Engineer: This site on Regulator of ribonuclease activity B, from Balneolaceae, mixes acidic and hydrophobic side chains across a helix and a neighboring strand. How can a nanobody satisfy both kinds?

Target: MKRSENINQEVVNNITRFGGDLDEERPVDFFLYFPSEYAAVQVEVELINLRFYTEVRYDELTEDWGLFANKKMNVTTERLEDIGNWMEQLANKYGGQYDGWGTVI

Starting nanobody: EVQLVESGGGLVQAGGSLRLSCAASGSIAGAKKAGWYRQAPGKQRVVVASISSSGVAAYSNSVKGRFTISRDNAKNTVYLQMNSLKPEDTAVYYCWLAFSPENQYWGQGTQVTVSS

Folding the sequences together gives this model.
Amino acid sequence: MKRSENINQEVVNNITRFGGDLDEERPVDFFLYFPSEYAAVQVEVELINLRFYTEVRYDELTEDWGLFANKKMNVTTERLEDIGNWMEQLANKYGGQYDGWGTVI
Amino acid sequence: EVQLVESGGGLVQAGGSLRLSCAASGSIAGAKKAGWYRQAPGKQRVVVASISSSGVAAYSNSVKGRFTISRDNAKNTVYLQMNSLKPEDTAVYYCWLAFSPENQYWGQGTQVTVSS
Repeated sequence: MKRSENINQEVVNNITRFGGDLDEERPVDFFLYFPSEYAAVQVEVELINLRFYTEVRYDELTEDWGLFANKKMNVTTERLEDIGNWMEQLANKYGGQYDGWGTVI
Repeated sequence: EVQLVESGGGLVQAGGSLRLSCAASGSIAGAKKAGWYRQAPGKQRVVVASISSSGVAAYSNSVKGRFTISRDNAKNTVYLQMNSLKPEDTAVYYCWLAFSPENQYWGQGTQVTVSS
């Protein structure tokens, strides 16, 4: 599910509208969920090797395993769409889901 | 502050085995992640194995099935058993512990050289 597509463009537009610099690197959070700890940590190693900071934690509300990933990067619609598609494919390989991203404006 | 000292590196023929050890100067029981990464000359460093606080291991595709990570919290030691070594495994291997995003430690590294 790609719930974040319209959100991605909206955030990029807001950065520009409020005088933000799209060339500036910003911390970006990515959220993934998995049915098991085993699945989450397999994806975690791949993300660490792409220079993400990661945390894996059981989510009591959703009763599954969350993988939080963070990296500084330039926030553009194209880059976020590319990363999101790639993260969704990686998550699906291990039975998980990519749930979107966030950043500070 | 935790100090990490790697040992067990050396020269080995292709197909051989080595066991790396990482001794920590303090308790590793609280580390959320422990692992090994390697860096070959002119390459970016990569994590080849990690192990969670609950003992769940993960490996890069290049070493999966050949390397085994373990942690012994009672001895404050992390191990990497490396079997079926290939020349491509030649690198400096570094031990790594993460207690939190802001509290991570790396060792000084041990050289592994695999000759054909």

Analyst: Every structure and outcome here is computed rather than measured. Numbering is sequential along each chain, and each variant is compared with the best design so far, the reference.

Engineer: What about S54R, V56F and Y59V in CDR2?

Analyst: Binder Ser54 hydrogen-bonds to target Glu37, binder Val56 packs against target Glu37, Tyr38 and Val41, and binder Tyr59 grazes the same helix. The modelled interface deteriorates sharply. No reliable pose emerges; the larger side chains may crowd the helix.

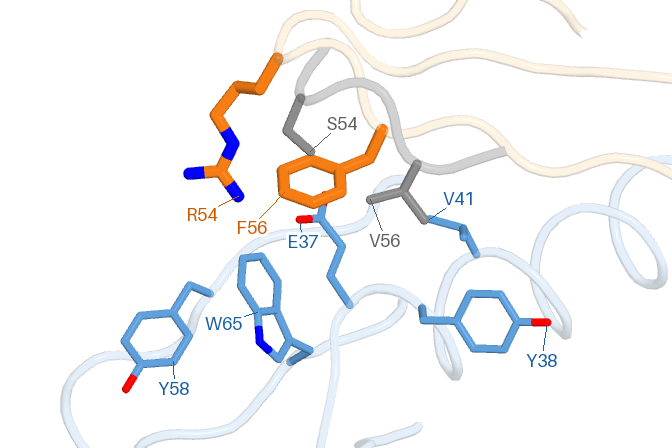
V56F and S54R near target Glu37, Tyr38 and Val41, with old side chains gray, new ones orange and target residues blue. Dashes in these pictures mark polar contacts in a single prediction; only those that persist from model to model count as bonds in the text.

Engineer: And K33H with P101Y?

Analyst: In CDR1, Lys33 makes a salt bridge with target Glu44 and hydrogen bonds to target Thr54; in CDR3, Pro101 rests on target Tyr53. The pair is expected to hurt. The pose is uncertain, but shorter, mostly neutral histidine would probably forfeit the salt bridge.

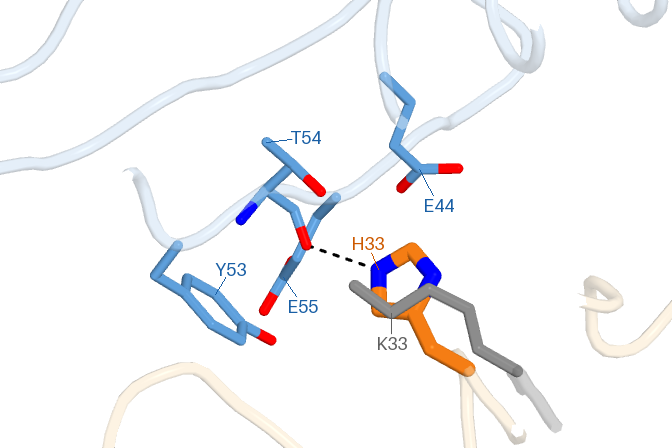
K33H beside target Glu44 and Thr54.

Engineer: Suppose CDR3 takes P101R and Q104R.

Analyst: Pro101 lies against target Tyr53, which binder Gln104 only brushes. The prediction is essentially unchanged. Arg101 keeps that packing and hydrogen-bonds to target Asn70, while Arg104 finds no steady partner.

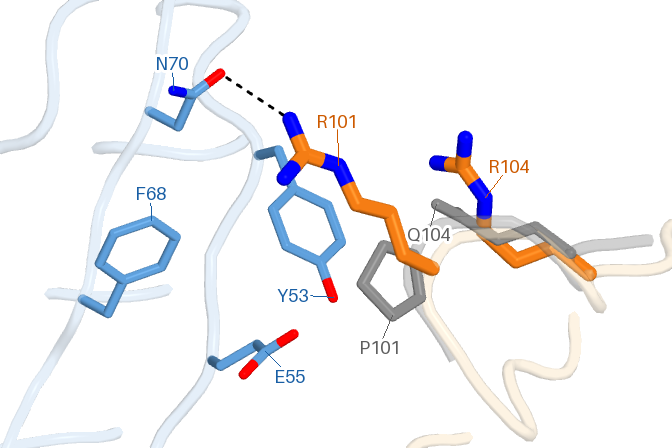
P101R and Q104R with target Tyr53 and Asn70.

Engineer: Y59L alone?

Analyst: Binder Tyr59 skims target Gln42 and Val45. The edit is computed to be neutral. Leucine still skims Gln42, and although binder Val56 loses its packing on target Val41, the ring appears dispensable.

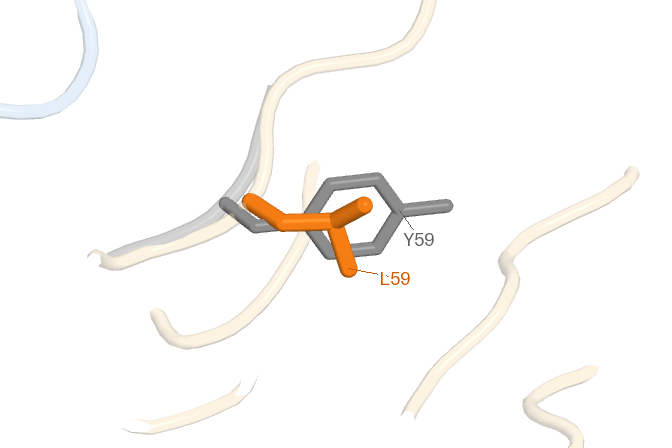
Y59L, with no target residue close enough to draw.

Engineer: What does A58Y do?

Analyst: Ala58 in CDR2 nestles against target Val41, Gln42 and Val45. Tyrosine is predicted to destabilize the complex severely. No convincing pose remains, suggesting that a ring cannot fit where the methyl sits.

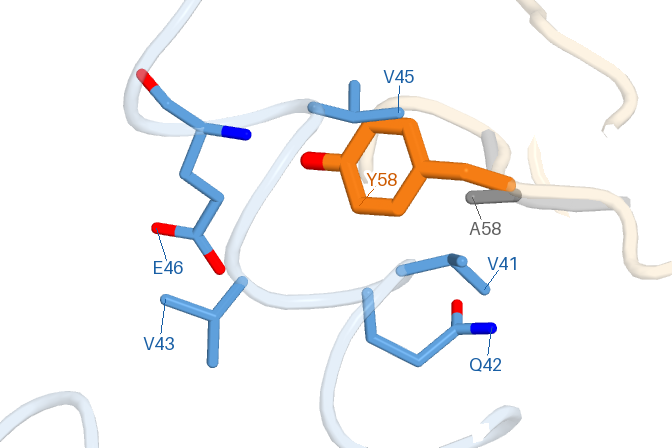
A58Y laid onto the earlier design's pose, by target Val41, Gln42 and Val45.

Engineer: How about A58L with P101V?

Analyst: These replace the binder's methyl against the helix and its proline against target Tyr53. Together they are computed to be highly unfavorable. The pose is unresolved; crowding at 58 is plausible, though this variant cannot separate the edits.

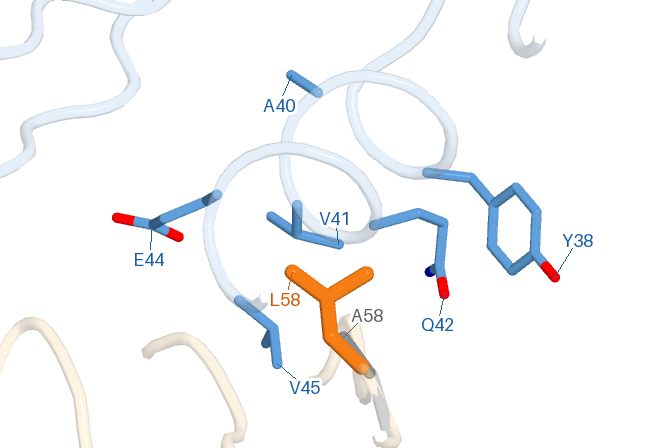
A58L laid onto the earlier design's pose, near target Val41, Gln42 and Val45.

Engineer: And P101I?

Analyst: Binder Pro101 packs only on target Tyr53. The modelled interface improves, making this the reference. Ile101 also reaches target Thr54 and Phe68, and binder Lys33 gains packing on target Glu44 and Ile48. A longer hydrophobic side chain probably covers the strand better.

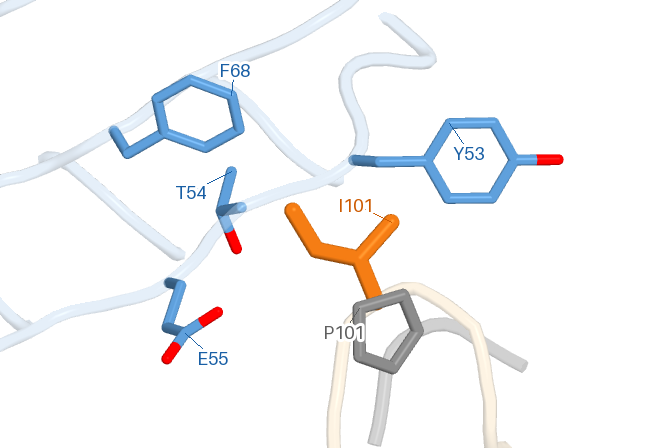
P101I with target Tyr53, Thr54 and Phe68.

Engineer: What happens with K32N in CDR1?

Analyst: Lys32 makes only glancing contact with target Glu55. Asparagine is expected to help, and it is carried forward. It packs on Glu55 and hydrogen-bonds to the backbone of target Val56, so a short polar group seems to suit the strand. Binder Ser100 gains a backbone hydrogen bond to target Tyr53, though binder Ile101 leaves target Thr54 and Phe68.

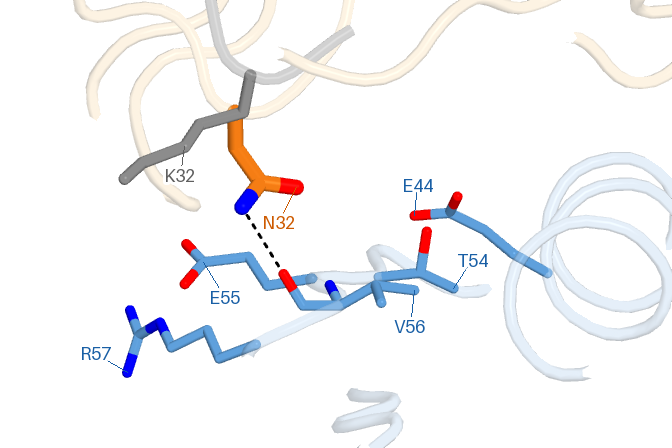
K32N beside target Glu55 and Val56.

Engineer: What of A58L by itself, on this reference?

Analyst: Binder Ala58 still sits against target Val41, Gln42 and Val45. Leucine is expected to hurt badly. No dependable pose appears, and with the edit isolated, lack of room is the likely explanation.

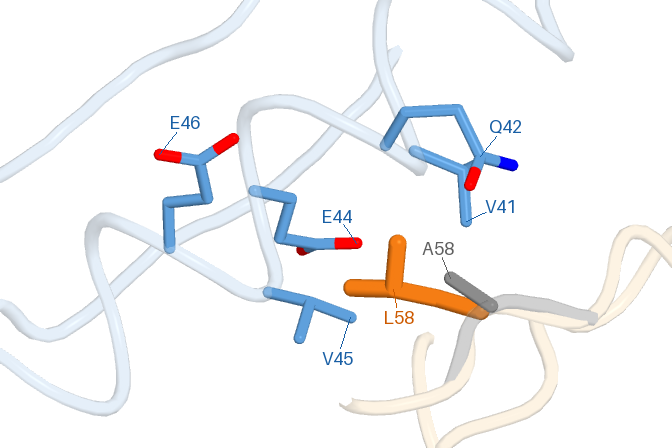
A58L laid onto the earlier design's pose, facing target Val41, Gln42 and Val45.

Engineer: Y59R together with I101V?

Analyst: Binder Tyr59 grazes target Val45. Binder Ile101 packs on target Tyr53 and Asn70, and its backbone hydrogen-bonds to Tyr53. The modelled interface deteriorates greatly. Valine keeps Tyr53 but loses Asn70, and Arg59 merely brushes target Gln42. Such small changes do not readily explain so large a drop.

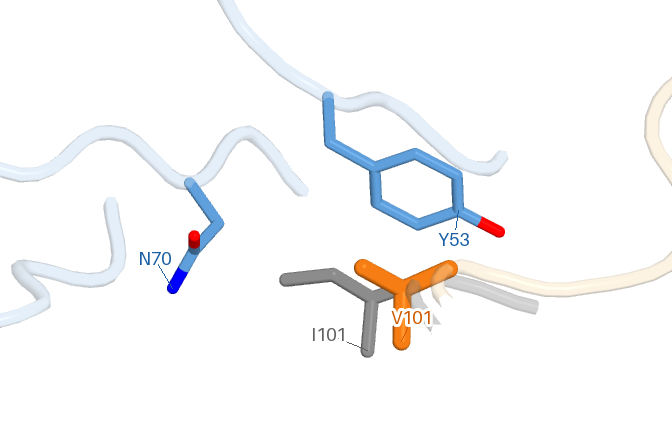
I101V with target Tyr53 and Asn70.

Engineer: How does S52R fare?

Analyst: Ser52 in CDR2 hydrogen-bonds to target Glu37. Arginine is predicted to destabilize the complex strongly. There is no trustworthy pose; despite its complementary charge, arginine may be too long here.

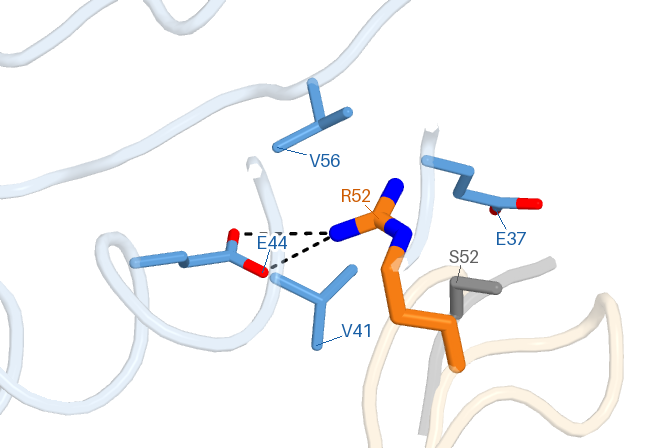
S52R near target Glu37, Val41 and Glu44.

Engineer: And S52G with F99L?

Analyst: Binder Ser52 has that bond to Glu37, while Phe99 in CDR3 lightly touches target Tyr53 and Glu55. The combination is computed to be very unfavorable. No pose is reliable. Glycine removes the bonding hydroxyl, although F99L may contribute too.

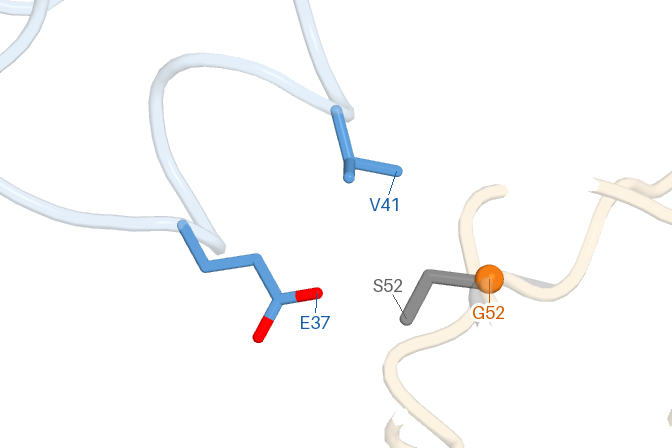
S52G beside target Glu37 and Val41.

Engineer: What about A58G and A98D?

Analyst: Binder Ala58 packs against the helix, and Ala98 in CDR3 just reaches target Tyr53. The pair is predicted to stabilize the complex, and both edits join the reference. Asp98 packs on Tyr53 and hydrogen-bonds to it, while Gly58 only skims the helix and binder Asn32 loses its strand contacts. The new bond may outweigh those losses, or glycine may ease a tight fit.

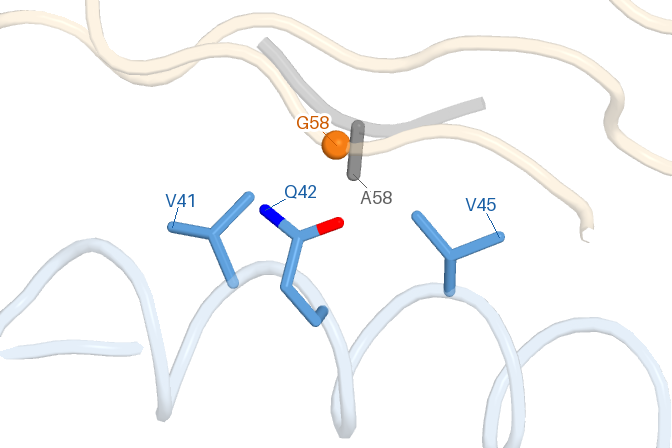
A58G facing target Val41, Gln42 and Val45.

Engineer: K33R with S52K?

Analyst: Binder Lys33 packs and pairs with target Glu44 and bonds to the backbone of target Thr54; binder Ser52 bonds to target Glu37. This variant is computed to be unfavorable. Arg33 keeps the salt bridge but loses the packing. Lys52 abandons Glu37, packs on target Val41 and Val56, and also pairs with Glu44. Two cations sharing one carboxylate may compensate poorly for the lost bond.

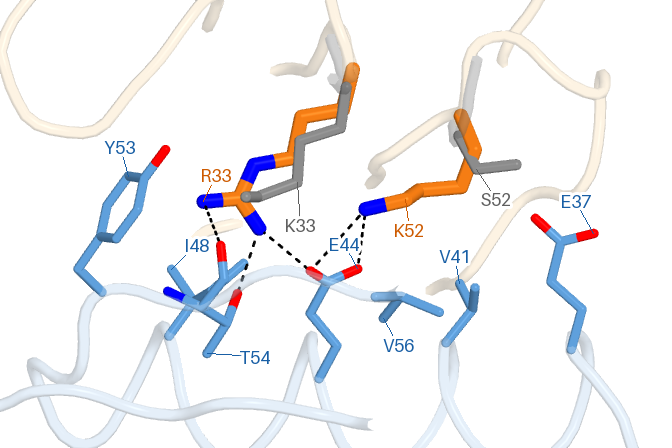
K33R and S52K around target Glu37, Val41, Glu44 and Thr54.

Engineer: Does anything change with A29S and S53R?

Analyst: Neither Ala29 in CDR1 nor Ser53 in CDR2 touches the target steadily. The modelled interface stays about as good. Their replacements find no partners either, which probably explains it.

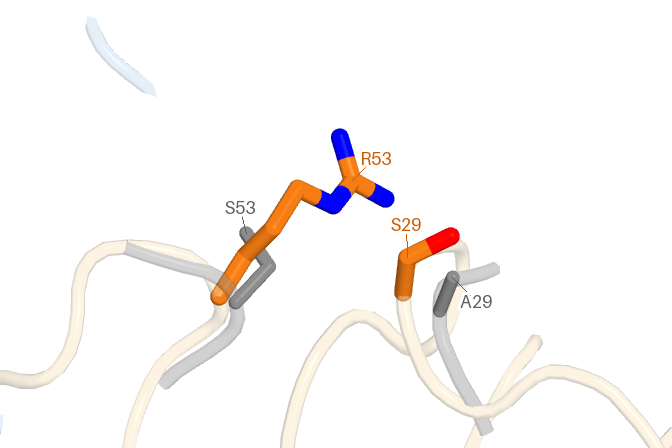
S53R and A29S, with no target residue near enough to show.

Engineer: And N32D, S50T and Y59N?

Analyst: All three binder residues make only light contact: Asn32 with target Tyr53 and Glu55, Ser50 in CDR2 with target Glu44 and Val45, and Tyr59 with target Gln42 and Val45. The set is expected to help and becomes the reference. Asp32 forms a salt bridge with target Arg57, despite lying near the like charge of Glu44. Thr50 packs on Val45, presumably through its added methyl, and Asn59 stays peripheral. The bridge and packing could both contribute, but neither is isolated.

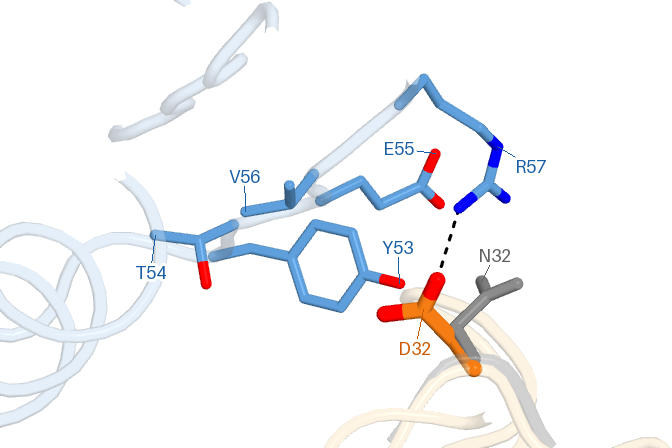
N32D near target Glu55 and Arg57.

Engineer: Which design is best overall?

Analyst: That one, carrying K32D, S50T, A58G, Y59N, A98D and P101I relative to the start. It is predicted to form a much more stable complex, with a confidently modelled interface.

Final nanobody: EVQLVESGGGLVQAGGSLRLSCAASGSIAGADKAGWYRQAPGKQRVVVATISSSGVAGNSNSVKGRFTISRDNAKNTVYLQMNSLKPEDTAVYYCWLDFSIENQYWGQGTQVTVSS

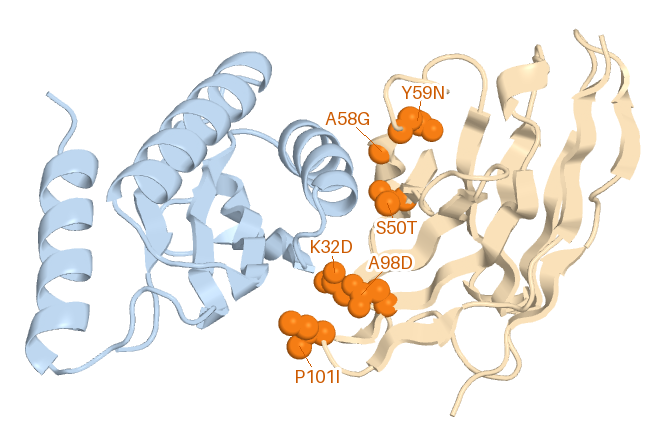
The final complex, with the target pale blue, the binder pale orange and side chains that differ from the start as orange spheres.

Engineer: So what does this target want?

Analyst: Along the helix, the predictions favor a close fit: binder Ser52 and Ser54 bonding to target Glu37, binder Val56 against target Tyr38 and Val41, and binder Thr50 against target Val45. Binder Lys33 pairs with target Glu44, while framework Val47 and neighboring binder residues hold target Ile48, Asn49 and Arg51.

Along the strand, they favor isoleucine at binder 101 against target Tyr53, and a short polar residue at 32. Aspartates at 32 and 98, meeting target Arg57 and Tyr53, belong to the best design, though each arrives with other edits.

They disfavor anything larger than alanine at binder 58 and long cations at 52. Every variant replacing Ser52 or Lys33 is predicted to be worse, so those are best kept.